The target was a putative pterin-4-alpha-carbinolamine dehydratase from unclassified Methyloversatilis.

Target sequence: MDAHELAQQHCTPQKGAHKRLTGDTLTTHLRSVPGWIEMDNHISKDFQFADYAQVVEFVNQVAALAAAEDHHPDIMFGFNRVRVVFTTHSVRGVSINDLICAARIEAMRNL

Starting antibody Fv, with heavy (H:) and light (L:) chains each numbered sequentially: VH: QVQLVQSGAEVKKPGASVKVSCKAFGYTSTNSLMHWVRQAPGQGLEWVGWINPNSGNTNYAQKFQGRVTMTRDTSISTAYMELSRLRSDDTAVYYCARLQILPEIELIWGQGTMVTVSS VL: DIQMTQSPSSVSASVGDRVTIACRASESITYDLNWYQQRPGKAPQLLIYAASTLLSGVPSRFSGSGSGTDFTLTINSLQPEDFATYYCQQANHRTRTFGGGTKLEIK

This is the structural model for those sequences.
Amino acid sequence: MDAHELAQQHCTPQKGAHKRLTGDTLTTHLRSVPGWIEMDNHISKDFQFADYAQVVEFVNQVAALAAAEDHHPDIMFGFNRVRVVFTTHSVRGVSINDLICAARIEAMRNL
Amino acid sequence: QVQLVQSGAEVKKPGASVKVSCKAFGYTSTNSLMHWVRQAPGQGLEWVGWINPNSGNTNYAQKFQGRVTMTRDTSISTAYMELSRLRSDDTAVYYCARLQILPEIELIWGQGTMVTVSS
Amino acid sequence: DIQMTQSPSSVSASVGDRVTIACRASESITYDLNWYQQRPGKAPQLLIYAASTLLSGVPSRFSGSGSGTDFTLTINSLQPEDFATYYCQQANHRTRTFGGGTKLEIK
Repeated sequence: MDAHELAQQHCTPQKGAHKRLTGDTLTTHLRSVPGWIEMDNHISKDFQFADYAQVVEFVNQVAALAAAEDHHPDIMFGFNRVRVVFTTHSVRGVSINDLICAARIEAMRNL
Repeated sequence: QVQLVQSGAEVKKPGASVKVSCKAFGYTSTNSLMHWVRQAPGQGLEWVGWINPNSGNTNYAQKFQGRVTMTRDTSISTAYMELSRLRSDDTAVYYCARLQILPEIELIWGQGTMVTVSS
Repeated sequence: DIQMTQSPSSVSASVGDRVTIACRASESITYDLNWYQQRPGKAPQLLIYAASTLLSGVPSRFSGSGSGTDFTLTINSLQPEDFATYYCQQANHRTRTFGGGTKLEIK
């Protein structure tokens, strides 16, 4: 599934260990969202901005997306950078919801 | 289906201001930016700026700083671009554009508003 | 604002040809580059975002590549409907910048 196809989908409740993405399946999906990395059952990406106004704007856009999808990241930000971190607690790792949101952030940010 | 409908053509004299509207119709589930892009006759695309319809925050191209103001009225799903101190090289078609994620990812464009600046 | 330099400014080609259009940014924009197609009298249409991601309905003969400062749009096996003007656009900064455009004409 490519980034465009991922971004077209909506987050849905993910329950059970069989919804957890691992191994080749996870690696294949991560190729669709360049710059997102997996570590310790989370996916994350760091974003750079020219100033704090752009940081605040981006953070608000990510928060609005999370509210609309009912799937929420941890967001850390400072003067000129933002880190966005997704995981799916109900599967104790990465689910398709994390990748859908990553793909939507990439579409939203470039457009 | 999302549509963006812009206000009608304008003829202005140098030194005047113009305010173009862009109203969104249909499905509005995204929190995407509203962009304004212009194109002078026979010329390339020029990005003017964006407004976040939720926050009201804006960013403008350096060329337009001090002459452009973008606003929105969330109660009627409408964004505005006002350009002041018009001159003949501001003659262009002005487009609004916005990301749609559903049913498919697409950048939706308004029909364009011709602004003609002539003495 | 980041400067975007697009080359060539025009190209003549025949149906079936392969065409490559280049776009260079004045500083790194990582992969935050978009490609647009514009037919005469029409609004532009987005083809590719994030350097290489094709929108739904864009034919697979279109591809984008590059990162950092240097990017390309490639059209394999040109079709009659591909004769249009193409623009790159950076999206890495608070502002956006279009390239100057490349007009693709039938030979």

All structures and binding changes described here were predicted by computation, and none was measured.

## Mutant 1: L:p.Asn34Leu

L:p.Asn34Leu, in CDR-L1, greatly reduced predicted binding relative to the starting design, which remained the reference, or best design so far. L:Asn34 had formed a hydrogen bond to the backbone of target Asn110. The mutant could not be placed reliably on the target, but leucine cannot make that bond and may have left a buried polar group without a partner.

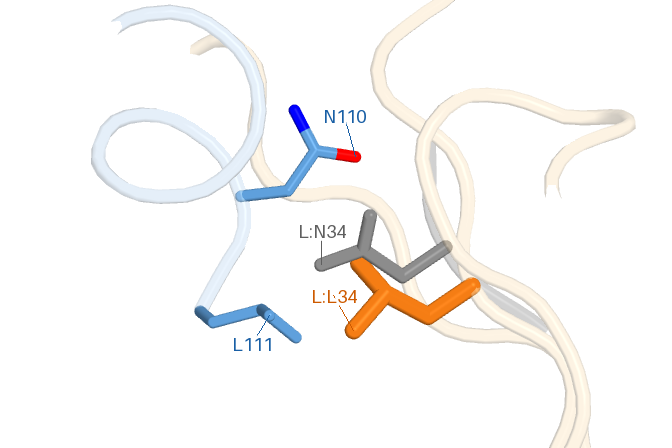
L:p.Asn34Leu beside target Asn110 and Leu111, with the old side chain in gray, the new one in orange and target residues in blue. Throughout, dashed lines are the polar contacts of just the one model drawn; the text counts only contacts that most of the models share.

## Mutant 2: L:p.Ala50Tyr

The CDR-L2 mutant L:p.Ala50Tyr ranked worse than the reference and was dropped. L:Ala50 had only grazed target Asn110. The tyrosine ring may have been too large for the space, although no dependable model of the complex was available to show this.

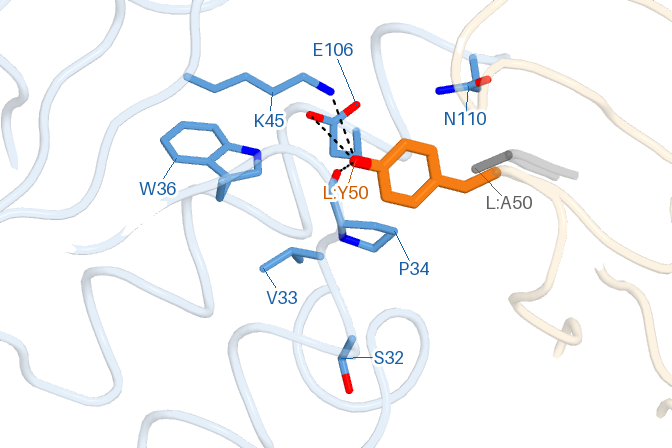
L:p.Ala50Tyr with nearby target residues, including Pro34, Trp36, Glu106 and Asn110.

## Mutant 3: H:p.Leu33His

H:p.Leu33His, in CDR-H1, was predicted to impair binding and was not kept. The leucine had made only marginal contact with target Glu57 and Gln61, and the mutant's placement was uncertain, so the contacts did not explain the loss.

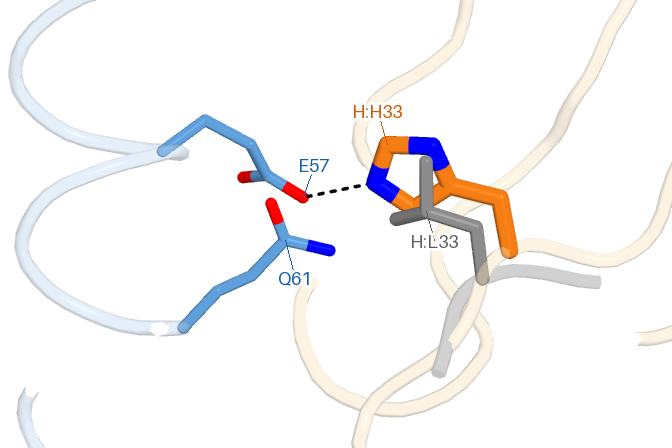
H:p.Leu33His beside target Glu57 and Gln61.

## Mutant 4: L:p.Tyr31Trp

With L:p.Tyr31Trp in CDR-L1, predicted binding was essentially unchanged, and the reference stood. The tyrosine had rested against target Pro34 and hydrogen-bonded to its backbone and to target Lys45. Tryptophan lost those bonds but lay against target Pro34 and Gly35, while H:Ile101 gained contact with target Arg104. Either the new packing compensated or the bonds had contributed little.

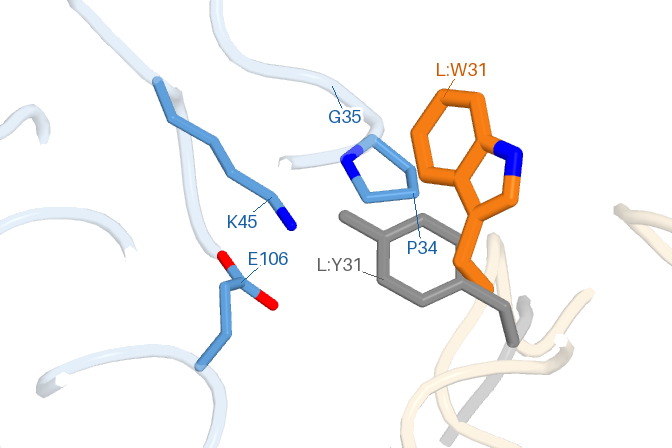
L:p.Tyr31Trp with target Pro34, Gly35, Lys45 and Glu106.

## Mutant 5: L:p.Leu54Pro

The mutant carrying L:p.Leu54Pro was predicted to bind more weakly and was set aside. L:Leu54 had scarcely reached target His4, and no reliable complex emerged with proline. Since proline restricts the backbone and lacks an amide hydrogen, it may have distorted CDR-L2, whose neighbouring residues also contacted that histidine.

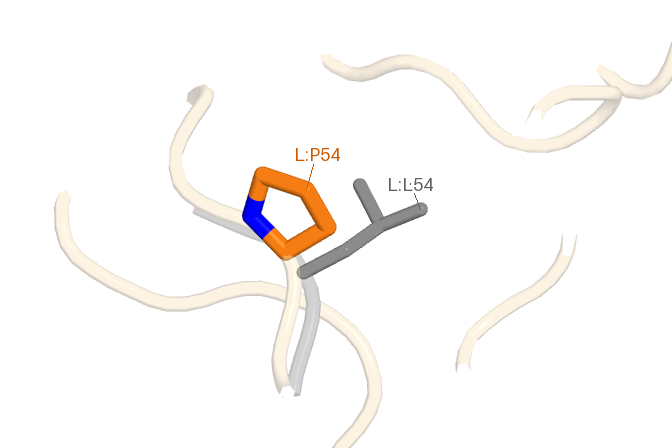
L:p.Leu54Pro, with no target residue close enough to be drawn.

## Mutant 6: H:p.Leu102Asp

H:p.Leu102Asp, in CDR-H3, improved predicted binding, and this mutant became the reference. Leucine had simply leaned on target His10. Aspartate hydrogen-bonded to that histidine and formed a salt bridge with target Arg104. A short acidic side chain appeared to suit this polar, positively charged patch better than a hydrocarbon did.

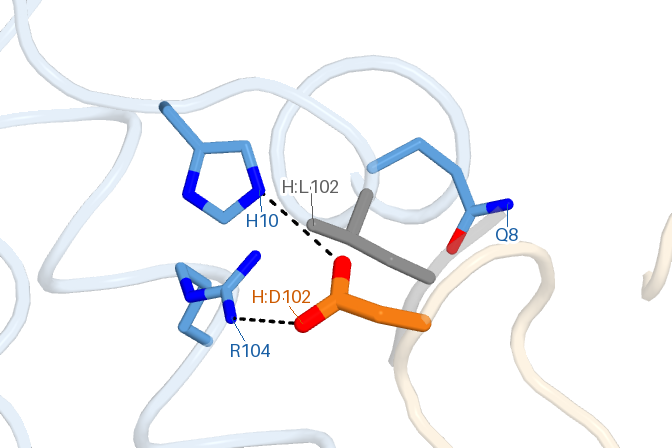
H:p.Leu102Asp with target Gln8, His10 and Arg104.

## Mutant 7: H:p.Ser55Ala and H:p.Asp102Thr

Together, H:p.Ser55Ala in CDR-H2 and H:p.Asp102Thr in CDR-H3 were predicted to be harmful, and neither was kept. Alanine removed the serine's hydrogen bond to target Glu57. Threonine only brushed target His10 and Arg104, losing the aspartate's hydrogen bond and salt bridge. Elsewhere, L:Arg96 lost its bond to the backbone of target Arg109, while L:Tyr31 gained bonds to target Lys45 and Glu106. The missing charge was a plausible cause, but neither mutation was tested alone.

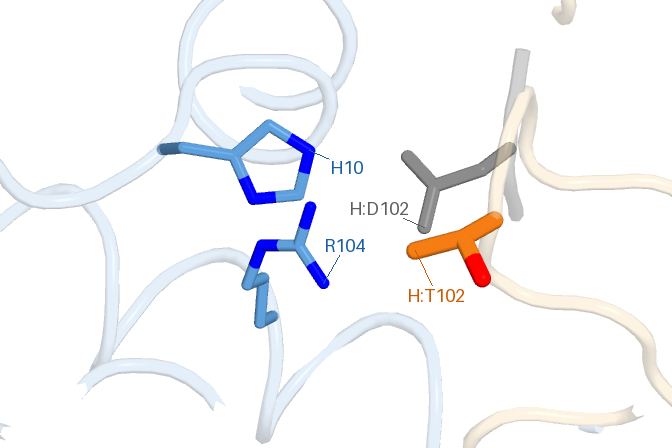
H:p.Asp102Thr beside target His10 and Arg104.

## Mutant 8: L:p.Tyr31Thr

L:p.Tyr31Thr ranked about level with the reference and was not adopted. In this reference the tyrosine lay against target Pro34, whereas threonine only skimmed target Pro34 and Asn110. With both a larger and a smaller replacement tolerated, the position seemed to contribute little.

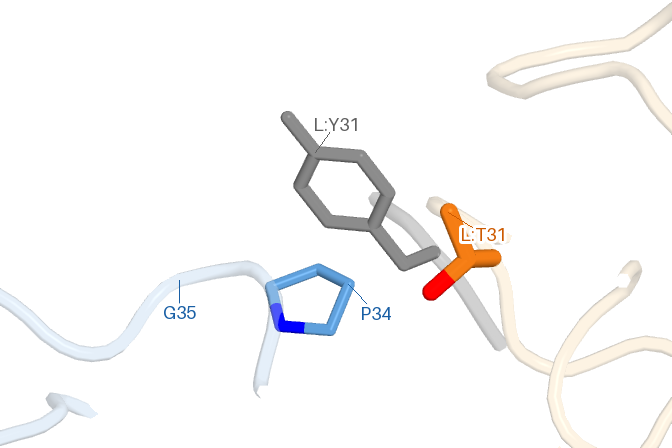
L:p.Tyr31Thr beside target Pro34 and Gly35.

## Mutant 9: H:p.Trp50Ala

H:p.Trp50Ala, in CDR-H2, was predicted to be harmless but did not displace the reference. The tryptophan had only lightly touched target Glu57, which may explain why alanine, with no lasting target contact, served as well. Hydrogen bonds from H:Asn31 to target Gln61 and from H:Asn57 to target Glu57 disappeared, while L:Asp32 gained packing against target Arg109.

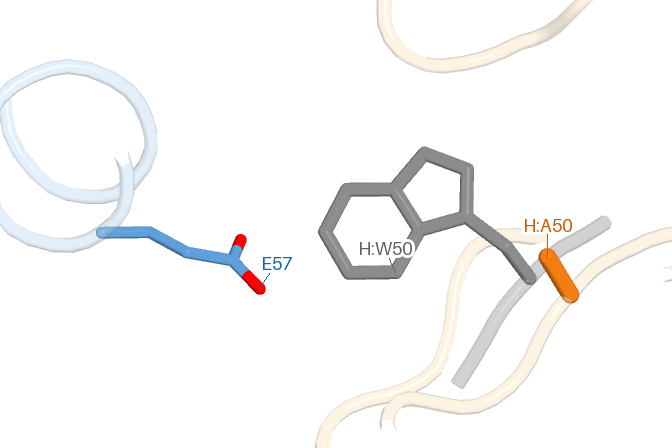
H:p.Trp50Ala beside target Glu57.

## Mutant 10: L:p.Tyr49Val

The framework mutant L:p.Tyr49Val ranked far worse and was discarded. The tyrosine had lain across target Ala107, Asn110 and Leu111, at the end of the target chain. Valine gave no trustworthy bound structure, but its short, branched side chain probably could not cover that surface.

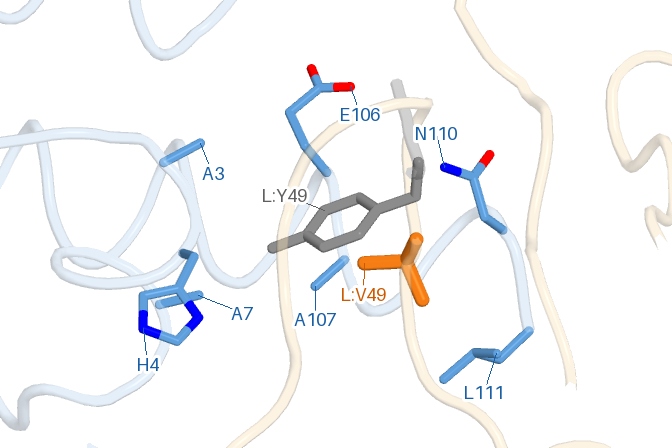
L:p.Tyr49Val with target residues including Ala107, Asn110 and Leu111.

## Mutant 11: H:p.Leu99Val and L:p.Tyr49His

Combining H:p.Leu99Val in CDR-H3 with L:p.Tyr49His sharply reduced predicted binding, so the reference stayed. Both original residues had contacted target Leu111, and the tyrosine also covered target Ala107 and Asn110. The mutant's binding mode was uncertain. A shorter aliphatic side chain and a smaller, more polar ring may have loosened this hydrophobic cluster, though their effects could not be separated.

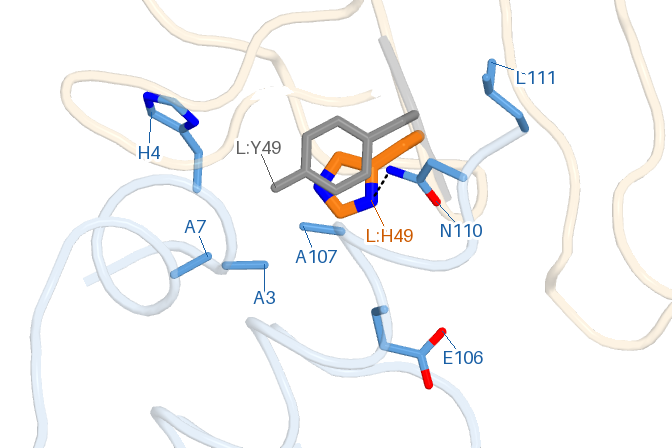
L:p.Tyr49His with target residues including Ala107, Asn110 and Leu111.

## Mutant 12: H:p.Asn31His

H:p.Asn31His, in CDR-H1, left predicted binding about the same and was not carried forward. Its packing shifted from target Gln61 to target Ala64, while its backbone hydrogen bond to that glutamine survived. A main-chain bond depends little on the side chain, which fitted this tolerance.

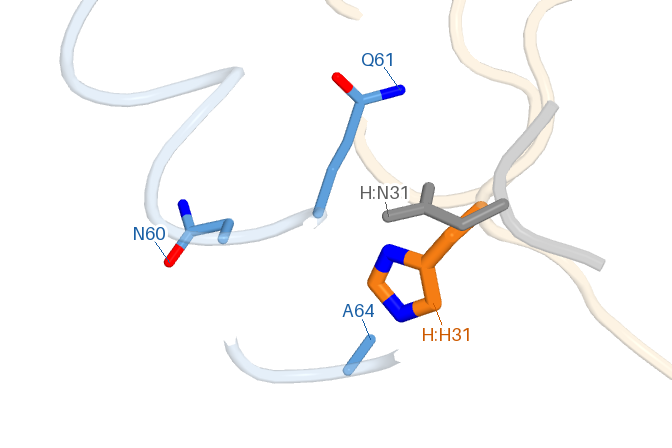
H:p.Asn31His with target Asn60, Gln61 and Ala64.

## Mutant 13: L:p.Asp32Glu

L:p.Asp32Glu, in CDR-L1, was predicted to be neutral, and the reference kept aspartate. Both acids formed a salt bridge with target Arg109. Glutamate lost a hydrogen bond to target Asn110 but also avoided a close approach to the like-charged target Glu106, and these changes may have cancelled.

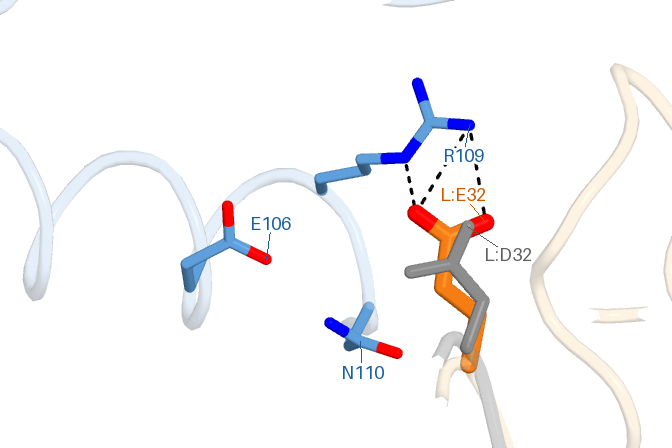
L:p.Asp32Glu with target Glu106, Arg109 and Asn110.

## Mutant 14: L:p.His93Ser

The CDR-L3 mutation L:p.His93Ser made no clear difference to predicted binding and was not retained. Neither residue held a persistent contact with the target, consistent with a position outside the working interface.

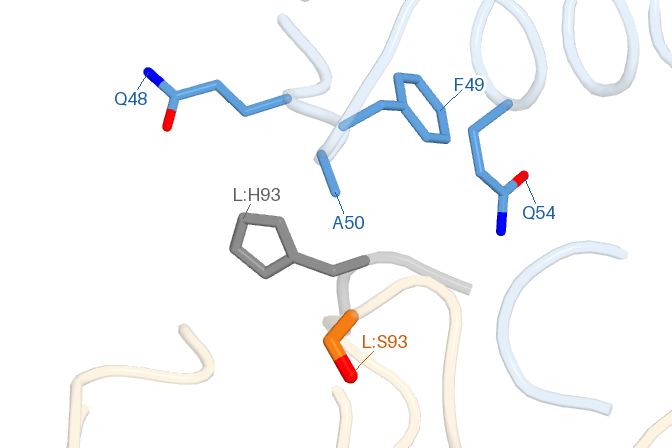
L:p.His93Ser with target Gln48, Phe49, Ala50 and Gln54.

## Mutant 15: H:p.Glu104Val

After H:p.Glu104Val in CDR-H3, predicted binding was much as before, and the reference stood. Glutamate and valine each made only glancing contact with target Gln8, suggesting that this position did not need a charge.

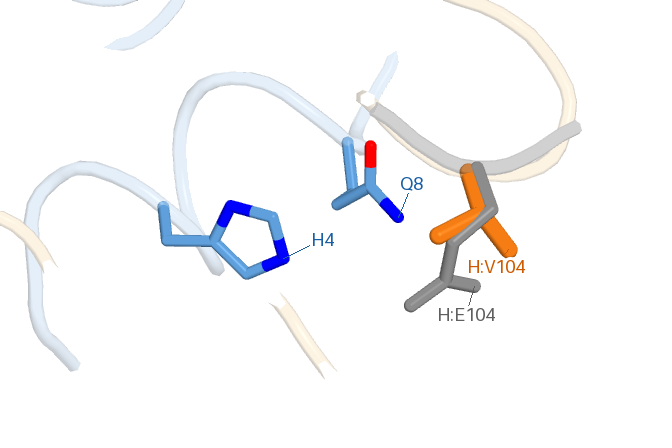
H:p.Glu104Val beside target His4 and Gln8.

## Mutant 16: H:p.Ile101Leu and L:p.Ala91Ser

The mutant with H:p.Ile101Leu in CDR-H3 and L:p.Ala91Ser in CDR-L3 was predicted to bind much more tightly and became the reference. L:Ser91 kept the alanine's packing against target Asn110 and added a hydrogen bond to it. H:Ile101 had lightly touched target Ala7, Gln8 and Arg104, and leucine made similarly light contact with target Gln8, Arg104, Ala107 and Met108. H:Leu99 also gained packing against target Met108, while L:Tyr49 lost its packing against target Asn110.

The added hydroxyl and a better hydrophobic fit could both have helped, but neither mutation was tried alone on the previous reference.

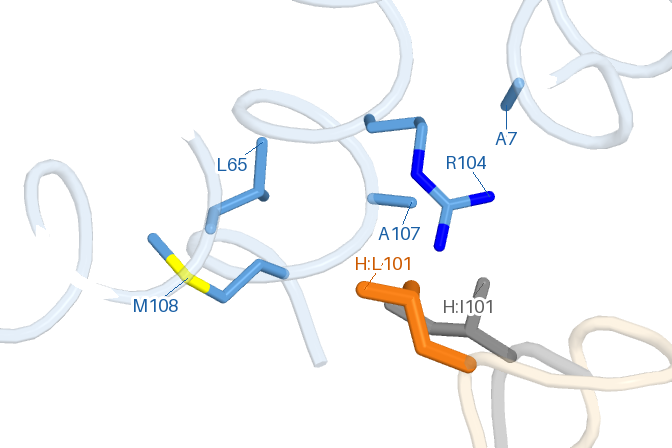
H:p.Ile101Leu with target Ala7, Leu65, Arg104, Ala107 and Met108.

## Mutant 17: L:p.Arg94Phe

L:p.Arg94Phe, in CDR-L3, was predicted to be helpful and was carried into the new reference. The arginine had formed a salt bridge with target Asp51 in the starting design, but by this stage it only rested against target Gln54. Phenylalanine nestled among target Phe49, Gln54, Glu57 and Phe58, and this partly aromatic patch probably favored a ring over a flexible, charged side chain. The gain came despite the loss of the backbone hydrogen bond from H:Asn31 to target Gln61.

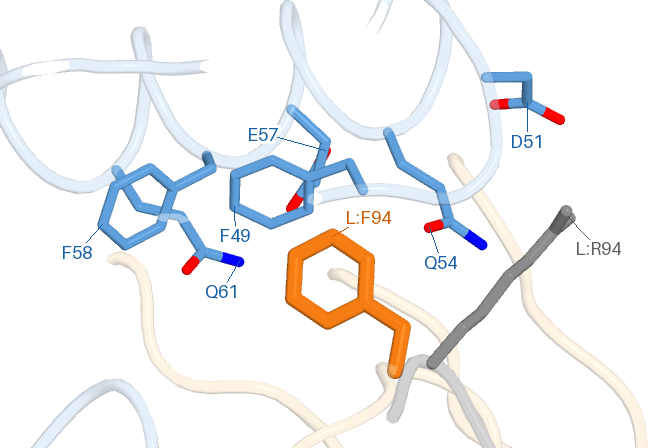
L:p.Arg94Phe with target residues including Phe49, Asp51, Gln54, Glu57 and Phe58.

## Mutant 18: H:p.Leu101Ile and H:p.Asp102Leu

H:p.Leu101Ile and H:p.Asp102Leu, which restored the starting CDR-H3, together ranked worse and were not kept. H:Leu102 lay against target Gln8 and His10, without the aspartate's hydrogen bond to that histidine or its salt bridge to target Arg104. H:Ile101 packed against that arginine, and H:Leu99 lost its packing against target Met108. New contacts from H:His35 and L:Arg96 to target Leu111, and from L:Asp32 to target Asn110, apparently did not compensate. The result agreed with mutant 6 but left the separate value of H:Leu101 unresolved.

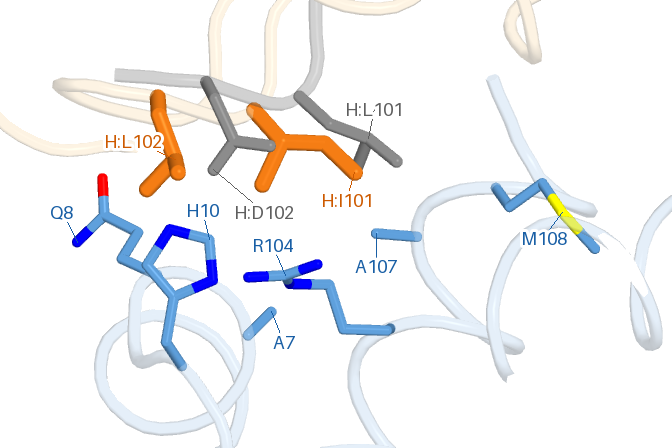
H:p.Leu101Ile and H:p.Asp102Leu with target residues including Gln8, His10, Arg104 and Met108.

## The design and the target's preferences

Mutant 17 was the best design overall and ranked far better than the start. It carried H:p.Ile101Leu, H:p.Leu102Asp, L:p.Ala91Ser and L:p.Arg94Phe, and its interface was predicted with confidence.

Final sequence: VH: QVQLVQSGAEVKKPGASVKVSCKAFGYTSTNSLMHWVRQAPGQGLEWVGWINPNSGNTNYAQKFQGRVTMTRDTSISTAYMELSRLRSDDTAVYYCARLQLDPEIELIWGQGTMVTVSS VL: DIQMTQSPSSVSASVGDRVTIACRASESITYDLNWYQQRPGKAPQLLIYAASTLLSGVPSRFSGSGSGTDFTLTINSLQPEDFATYYCQQSNHFTRTFGGGTKLEIK

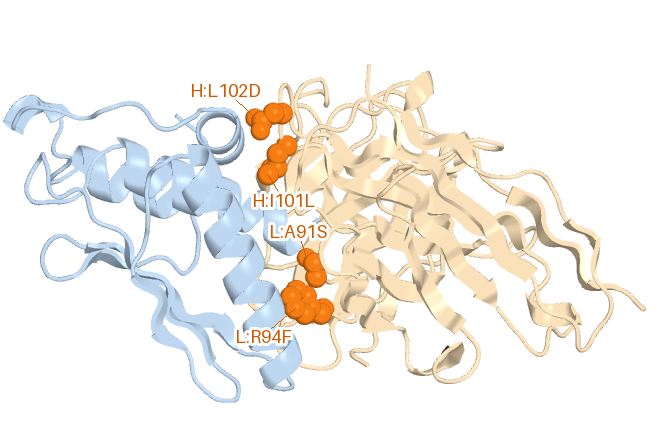
The whole final complex, with the target in pale blue, the binder in pale orange and side chains that differ from the start as orange spheres.

The predictions favored, above all, a close fit around target Ala107 to Leu111. L:Tyr49 supplied a large aromatic ring, supported by the hydrophobic H:Leu99 and L:Leu46. L:Asn34, L:Ser91, L:Arg96 and H:His35 hydrogen-bonded to the target backbone there, and either acid at L:32 paired with target Arg109. L:Ser91 and H:Leu101 were favored as a pair.

Beyond this core, the predictions favored aspartate at H:102, facing target His10 and Arg104, and phenylalanine at L:94, against target Phe49 and Phe58. H:Ile105 against target His4, Ala7 and Gln8, and H:Asn52 bonded to target Glu57, were present at both start and finish but were never varied.

The predictions disfavored replacing the amide at L:34 with leucine or shrinking L:49 to valine, and were as strongly against histidine at L:49 combined with valine at H:99. They also argued against tyrosine at L:50, proline at L:54, histidine at H:33 and both combinations that removed H:Asp102. Positions H:31, H:50, H:104, L:31 and L:93 tolerated the replacements tried and appeared to offer the most freedom.